Designing an antibody Fv against a bacterial core-binding domain

A lone histidine sits on a helix near the target's N-terminus, flanked by hydrophobic residues, with an arginine a turn before it and a glutamate two turns after. The target is a core-binding (CB) domain-containing protein from a Bacillota bacterium, possibly just one domain of it.

Target sequence: MTVRGKVHFLTAYIEFLLDEGIKSEEYYLADASRFLRFLLTRVEQGDVQAFVEKFSPSYQKRLRRTLRKFYTFARKELQITNKVLEEI

Starting Fv: VH: EVKLEESGGGLVQPGRSMKLSCVASGFPFRYYPMNWVRQSPEKGLEWIAQILSKMFNYETYYSDSVKGRFTISRDDSKSSVYLQMKNLRSEDMGIYYCTWNSYKGLNWGQGTSVTVSS VL: DVVMTQTPLSLPVSLGDQASISCRSSQSLVDSNGFIFLHWYLQKPGQSPKLLIHRVSNRASGVPDRFSGSGSGTDFTLKISRVEAEDLGVYFCSQDLFDQITFGGGTKLELK

Here is the predicted structure of the unmutated complex.
Amino acid sequence: MTVRGKVHFLTAYIEFLLDEGIKSEEYYLADASRFLRFLLTRVEQGDVQAFVEKFSPSYQKRLRRTLRKFYTFARKELQITNKVLEEI
Amino acid sequence: EVKLEESGGGLVQPGRSMKLSCVASGFPFRYYPMNWVRQSPEKGLEWIAQILSKMFNYETYYSDSVKGRFTISRDDSKSSVYLQMKNLRSEDMGIYYCTWNSYKGLNWGQGTSVTVSS
Amino acid sequence: DVVMTQTPLSLPVSLGDQASISCRSSQSLVDSNGFIFLHWYLQKPGQSPKLLIHRVSNRASGVPDRFSGSGSGTDFTLKISRVEAEDLGVYFCSQDLFDQITFGGGTKLELK
Repeated sequence: MTVRGKVHFLTAYIEFLLDEGIKSEEYYLADASRFLRFLLTRVEQGDVQAFVEKFSPSYQKRLRRTLRKFYTFARKELQITNKVLEEI
Repeated sequence: EVKLEESGGGLVQPGRSMKLSCVASGFPFRYYPMNWVRQSPEKGLEWIAQILSKMFNYETYYSDSVKGRFTISRDDSKSSVYLQMKNLRSEDMGIYYCTWNSYKGLNWGQGTSVTVSS
Repeated sequence: DVVMTQTPLSLPVSLGDQASISCRSSQSLVDSNGFIFLHWYLQKPGQSPKLLIHRVSNRASGVPDRFSGSGSGTDFTLKISRVEAEDLGVYFCSQDLFDQITFGGGTKLELK
């Protein structure tokens, strides 16, 4: 993903989060930025669930919440369809 | 209400320097790239420079026409972006707009006029 | 650089007419994920440009539904179903996919 593509992606996510009334947008953006690095390594079905399960139980809870919001954004605003929301 | 207010334009002789300023309000400035775009009768709308947000380490980009002569900078604490223009030429004449940038494109200020006259 | 070519340069109309403006890019504006970063701006007399349509066909807030955008690849169109006086001005297309943002030369929508 080019720098230009990352800028567009993250500015779209910022606007979605603000429209949703999220006040902790910095946490969502930080987690999405880390997850974008993961996505650059190519993710197959089930890999997101396996990625989440590698972390502590307390971080897993936060990460599932932030990633659910991220994939809701992807489905709604980017029209990307997948089964990640159903898995996590 | 979103506002972008440019200032610092005016008349300048060729070869001299000028610094433009832009103060932003009404949106979360620190998350967005900022640009300068100029408009002239000869070349129409021309993107000049961009500075990214802190998340992208404030990286900067310039059009070839101004690279080495112009410097874009920002101060998030003042919600401000600047354009330092050195060695001005007649082709730099025009209206300079401050813009903020999202995936939906650009949002524009009112512009400040730069006249380069010998 | 990506060259954006608009036609016509001037579009004289009567109020109530349908208007159509073309924008062609020298390279495809479809990114590797299928997204298209082609935008339209309107500059009314004495004003700065304002976002009208983003990403080909999405109207900006407050833009009436008589404005529509379409296209893909290198060919894009802005249509106005019934021109009103407030629509007069210069229309610009722009691409924001590559390292440099580029603009079309503009189309002046003016009364006959």

All structures and binding effects here are computed rather than measured. Numbering is sequential along each chain and follows no antibody scheme. Binder residues are marked heavy or light, and unmarked residues belong to the target. Each mutant is built on the running best, initially the starting Fv.

Mutant 1. Changing heavy Met55 to Ile and heavy Ser102 to Thr likely makes a tighter binder than the start. The starting Fv cannot be placed reliably, so there are no old contacts to compare. Now heavy Ile55 in CDR-H2 rests against Leu29, while heavy Thr102 in CDR-H3 only grazes His8, Thr11 and Glu15. Isoleucine is stiffer than methionine and a plausible partner for leucine, but neither mutation is tested alone. Both carry forward.

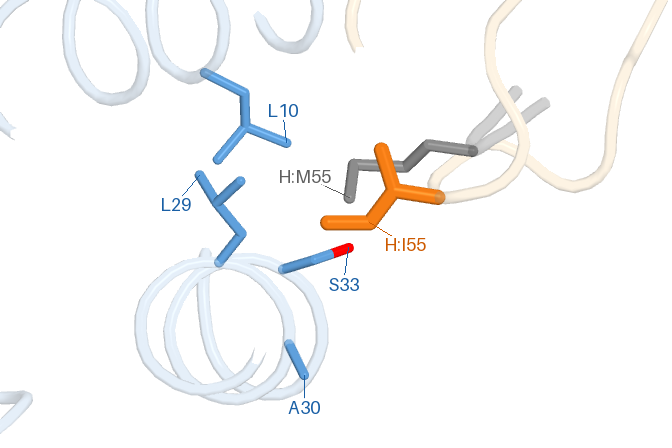
Heavy Met55 to Ile, with the old side chain gray, the new one orange, and target Leu10, Leu29, Ala30 and Ser33 blue. These views use one predicted model apiece and draw its polar contacts as dashes; the discussion ignores those that don't recur across predictions.

Mutant 2. Heavy Pro28 to Ile, heavy Tyr31 to Arg, heavy Leu52 to Tyr and light Asp99 to Lys, versus the running best: the predicted advantage goes to the running best. In CDR-H1, heavy Pro28 had covered Leu18, and heavy Tyr31 had lain across Ile14, Glu25, Glu26 and Leu29. The other replaced residues made only glancing contact. The mutant has no dependable pose, so losing the tyrosine ring is just one possible cause.

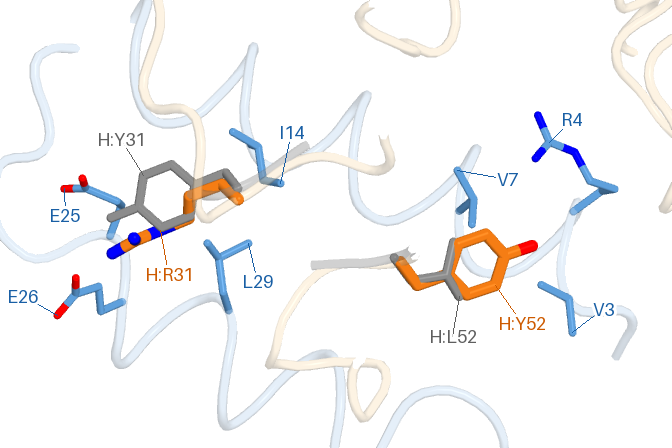
Heavy Tyr31 to Arg and heavy Leu52 to Tyr, laid onto the earlier pose, with target Val3, Val7, Ile14, Glu25, Glu26 and Leu29.

Mutant 3. Light Phe37 to Thr with light Asp99 to Glu is expected to lower affinity. Light Phe37 in CDR-L1 had packed against His8, whereas light Asp99 in CDR-L3 only brushed Val3 and Arg4. The mutant's placement is uncertain. Threonine may be too short to replace a ring beside the histidine, though the glutamate could also contribute.

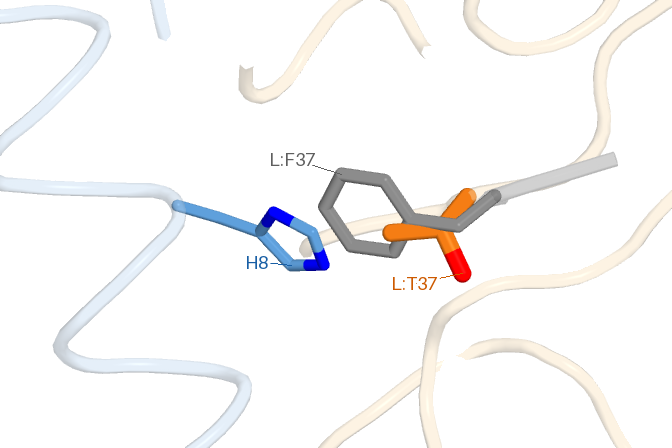
Light Phe37 to Thr, with target His8.

Mutant 4. With light Asn33 to Phe, predicted binding goes up. The asparagine, in CDR-L1, scarcely reached Phe9, but the new ring nestles among Met1, Phe9, Leu40 and Thr41. Burying this largely nonpolar patch probably explains the gain. Elsewhere, heavy Tyr32 gains packing with Glu15, heavy Leu52 with Val7, and light Phe35 with Phe9. Meanwhile Glu26 loses its salt bridge to heavy Arg30 and its packing with heavy Tyr31, and heavy Tyr61 leaves Val3. The mutation is kept.

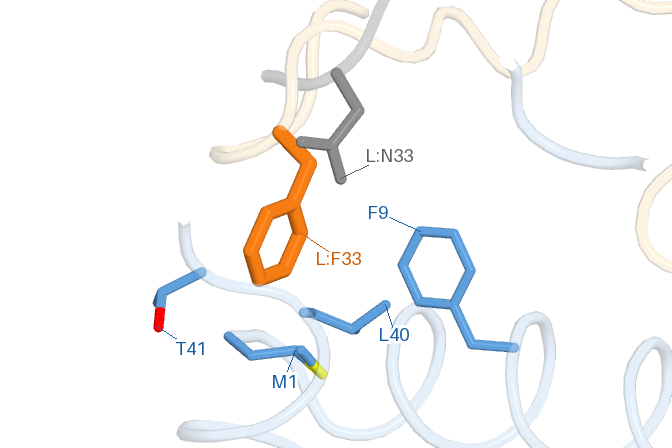
Light Asn33 to Phe, with target Met1, Phe9, Leu40 and Thr41.

Mutant 5. Heavy Pro28 to Met with light Phe37 to Asn likely makes a far looser binder than the running best. The proline had sat against Leu18 and the phenylalanine against His8, and without them no convincing pose emerges. This again suggests that His8 favors a neighboring ring, although losing proline's rigidity could matter too.

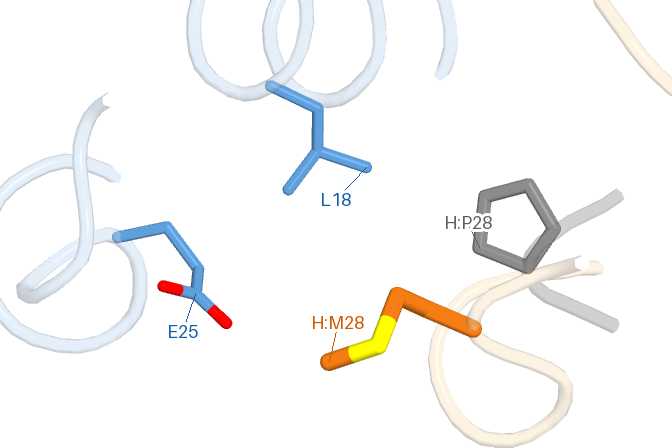
Heavy Pro28 to Met, with target Leu18 and Glu25.

Mutant 6. Heavy Tyr32 to Gln and light Phe35 to Ile, set against the running best: the prediction favors the running best. Heavy position 32 trades packing on Thr11 and Glu15 for a hydrogen bond to Glu15. Light position 35 keeps Phe9 but loses Leu78 and Ile80. Both mutations remove aromatic surface, and the new hydrogen bond apparently does not repay that loss.

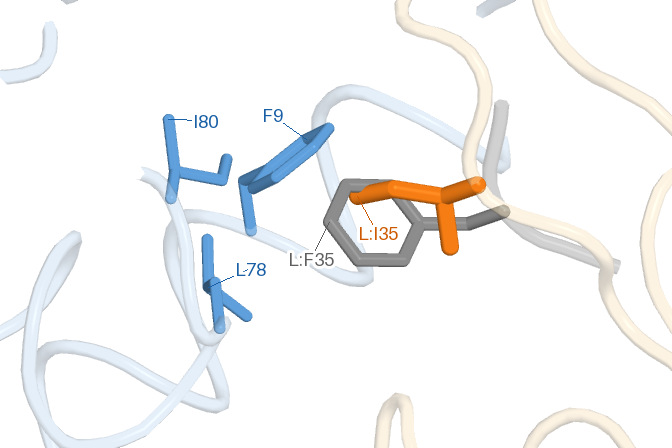
Light Phe35 to Ile, with target Phe9, Leu78 and Ile80.

Mutant 7. Heavy Tyr31 to Arg, light Leu97 to Val and light Asp99 to Tyr are together expected to lower affinity sharply. The arginine keeps Ile14 but gives up the tyrosine's packing on Leu18 and Glu25 and its hydrogen bond to Glu25. Nearby glutamates do not guarantee an arginine a salt bridge. Light position 99 also loses a backbone hydrogen bond to Arg4, while light position 97 stays marginal, so the cost may be spread across both chains.

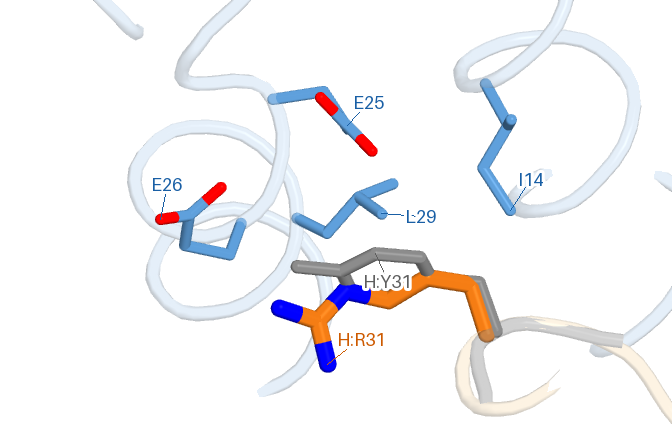
Heavy Tyr31 to Arg, with the old binder laid onto the new pose beside target Ile14, Glu25, Glu26 and Leu29.

Mutant 8. With heavy Thr102 back to Ser, light Ser32 to Glu, light Phe35 to Trp and light Phe37 to His, modelled binding goes up. Heavy Ser102 hydrogen-bonds to Glu15, which the threonine only grazed. Light Trp35 keeps Phe9 and Leu78 and exchanges Ile80 for Ala12. Light His37 preserves the packing on His8, suggesting that a polar ring can serve there. Light Glu32 skims Met1 and now Thr2, and heavy Arg30 regains its salt bridge to Glu26. Credit belongs to the set, which carries forward whole.

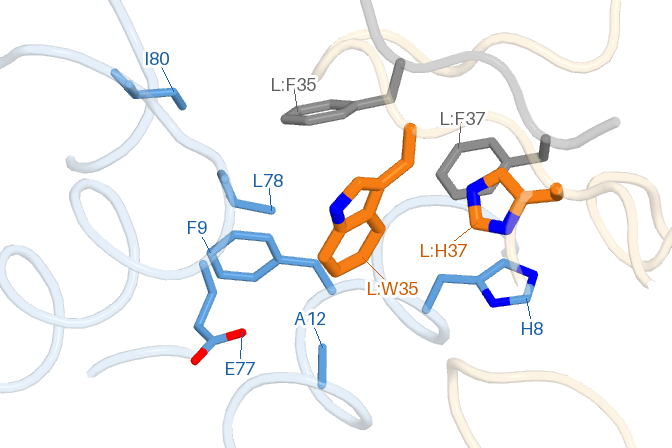
Light Phe35 to Trp and light Phe37 to His, with target His8, Phe9, Ala12, Glu77, Leu78 and Ile80.

Mutant 9. Heavy Ile55 to Val, light Phe33 to His, light Asp96 to Pro and light Leu97 to Ile likely make a much looser binder. Heavy Ile55 had contacted Leu29, and light Phe33 had covered Met1, Phe9, Leu40 and Leu78. Light Asp96 had made a backbone hydrogen bond to His8, while light Leu97 was hardly engaged. No reliable pose remains. A polar ring in a greasy patch and a proline constraining CDR-L3 are both reasonable suspects.

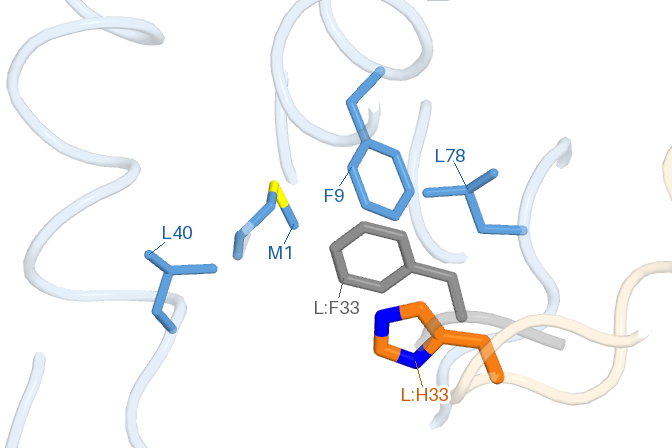
Light Phe33 to His, with target Met1, Phe9, Leu40 and Leu78.

Mutant 10. Heavy Tyr31 to Glu, heavy Phe56 to Val, light Glu32 to Tyr and light Phe98 to Tyr, versus the running best: a large predicted advantage to the running best. Heavy Tyr31 had spanned Ile14, Glu25, Glu26 and Leu29, and heavy Phe56 in CDR-H2 had covered Lys6, Val7 and Leu10. Light Phe98 had a backbone hydrogen bond to Arg4, and light Glu32 was peripheral. The mutant cannot be placed with confidence, but losing both heavy-chain rings and putting an acid beside target glutamates could each be costly.

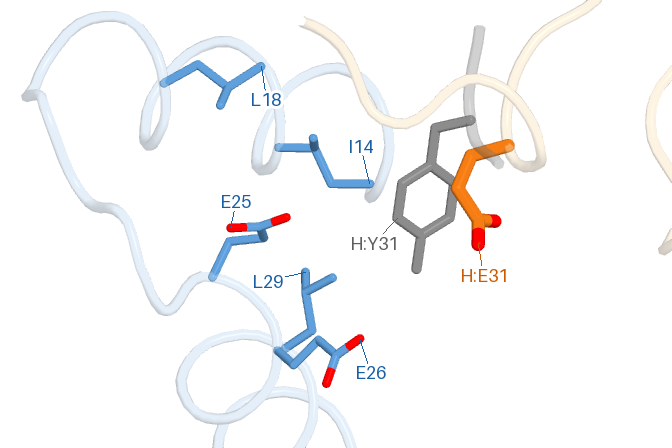
Heavy Tyr31 to Glu, with target Ile14, Leu18, Glu25, Glu26 and Leu29.

Mutant 11. Heavy Ser102 to Pro is expected to leave affinity about intact. The hydrogen bond to Glu15 gives way to faint contact with Thr11 and Glu15, and light Phe33 picks up Gly5. That bond seems either to be worth little or to be easily offset. The running best keeps its serine.

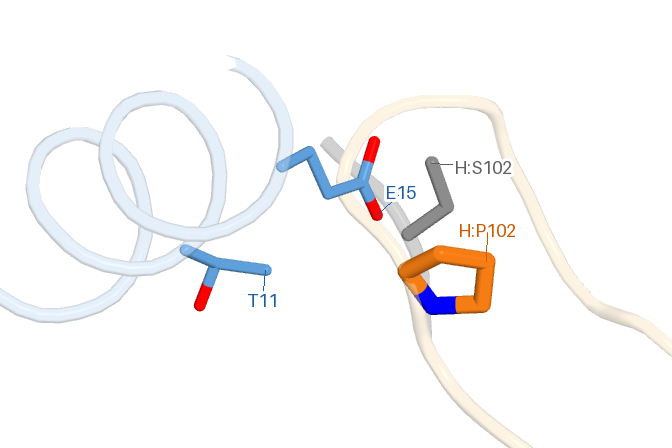
Heavy Ser102 to Pro, with target Thr11 and Glu15.

Mutant 12. With heavy Asn101 to Asp, heavy Tyr103 to Phe and light Trp35 to Leu, predicted binding goes down steeply. In CDR-H3, heavy position 101 moves from brushing Thr11 to a salt bridge with Arg4. Heavy Phe103 retains Ala12 and the backbone hydrogen bond to Glu15 but stops packing on that glutamate. Light Leu35 holds Leu78 and loses Phe9 and Ala12. Lost packing may outweigh the salt bridge, whose charges must shed water to pair.

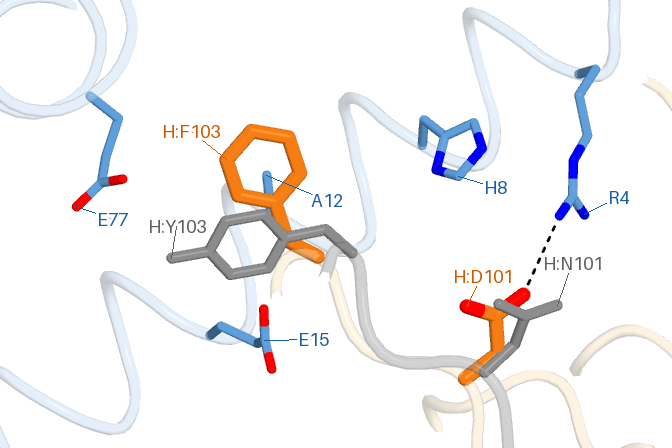
Heavy Tyr103 to Phe and heavy Asn101 to Asp, with target Arg4, His8, Ala12, Glu15 and Glu77.

Mutant 13. Light Phe33 to Tyr likely makes a looser binder. The ring still meets Met1 and Leu40 but no longer Phe9 or Leu78. The only chemical difference is a hydroxyl, so this patch probably lacks the room or the polar partner to accommodate it.

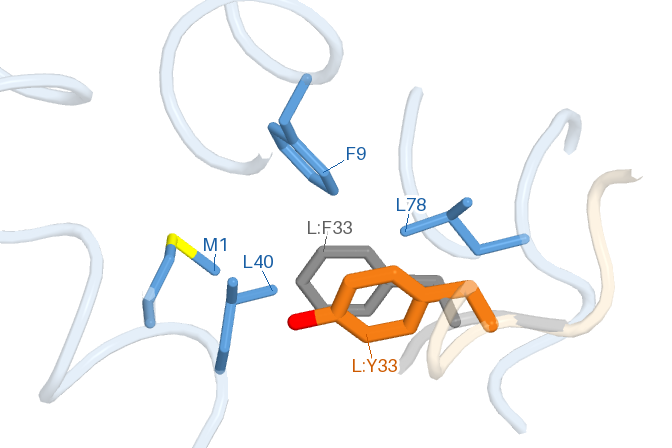
Light Phe33 to Tyr, with target Met1, Phe9, Leu40 and Leu78.

Mutant 14. Heavy Tyr32 to Phe, heavy Tyr103 to Ser and light Asp99 to Thr, against the running best: the predicted advantage goes to the mutant. Heavy Phe32 keeps Thr11 and Glu15 and adds Ile14 and Leu18, perhaps because a ring without a hydroxyl settles closer to them. Heavy Ser103 keeps Ala12 and the backbone bond to Glu15, adds Thr11, and replaces packing on Glu15 with a side-chain hydrogen bond. Light Thr99, like the aspartate, just skims Arg4. Elsewhere, light Glu32 gains a hydrogen bond to Thr2, light Leu97 gains a backbone bond to Arg4, and light Phe33 reaches Gly5. The mutations cannot be credited separately, and all are kept.

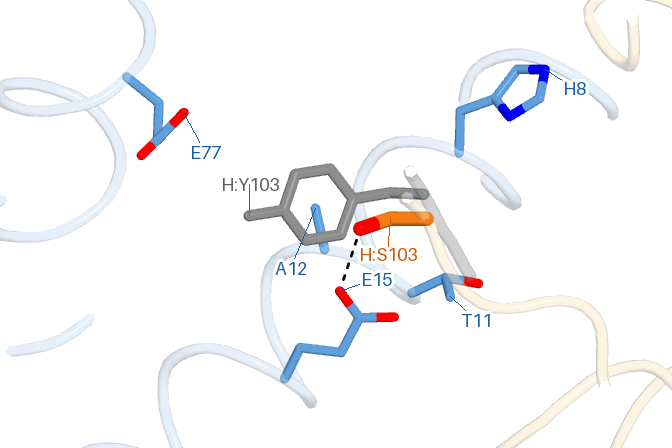
Heavy Tyr103 to Ser, with target His8, Thr11, Ala12, Glu15 and Glu77.

Mutant 15. Light Leu29 to Val with light Leu97 to Ala is expected to leave affinity essentially unchanged. Light position 29 has no lasting target contact either way. At light position 97, backbone hydrogen bonds to Arg4 and His8 fade to slight contact, and the contacts do not explain why this costs so little. Neither mutation is kept.

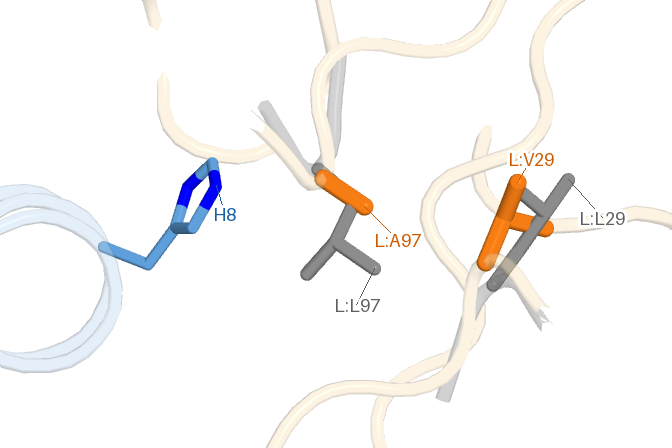
Light Leu97 to Ala and light Leu29 to Val, with target His8.

The best design overall is mutant 14, which has a confidently modelled interface and is predicted to bind far better than the start. It carries heavy Phe32, heavy Ile55 and heavy Ser103, along with light Glu32, light Phe33, light Trp35, light His37 and light Thr99.

Final Fv: VH: EVKLEESGGGLVQPGRSMKLSCVASGFPFRYFPMNWVRQSPEKGLEWIAQILSKIFNYETYYSDSVKGRFTISRDDSKSSVYLQMKNLRSEDMGIYYCTWNSSKGLNWGQGTSVTVSS VL: DVVMTQTPLSLPVSLGDQASISCRSSQSLVDEFGWIHLHWYLQKPGQSPKLLIHRVSNRASGVPDRFSGSGSGTDFTLKISRVEAEDLGVYFCSQDLFTQITFGGGTKLELK

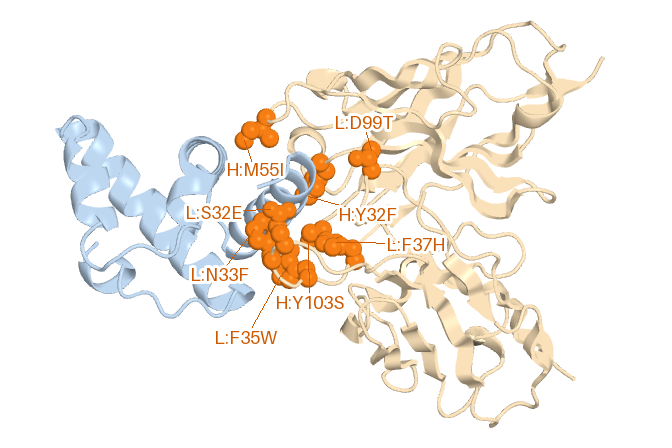
The final complex, with the target pale blue, the binder pale orange, and side chains that differ from the start as orange spheres.

The predictions favor a binder that lays rings along the His8 helix and its neighbors. The clearest preference, isolated by single mutations, is phenylalanine over asparagine or tyrosine at light 33, facing Met1, Phe9, Leu40 and Leu78. Grouped mutations point less firmly to a large aromatic at light 35 and a ring at light 37 beside His8. On the heavy chain, they support heavy Pro28 and heavy Phe32 near Leu18, heavy Tyr31 across Ile14 and Glu25, heavy Ile55 on Leu29, and heavy Phe56 over Val7 and Leu10.

Polar contacts complete the favored interface: heavy Arg30 pairs with Glu25 and Glu26, heavy Ser103 with Glu15, and light Glu32 with Thr2, while CDR-L3 makes backbone hydrogen bonds to Arg4 and His8. Heavy 102 accepts proline and light 97 appears to accept alanine. The predictions discourage polar groups at light 33 and nonaromatic replacements for the contacting rings, even in mutants that gain a hydrogen bond or salt bridge.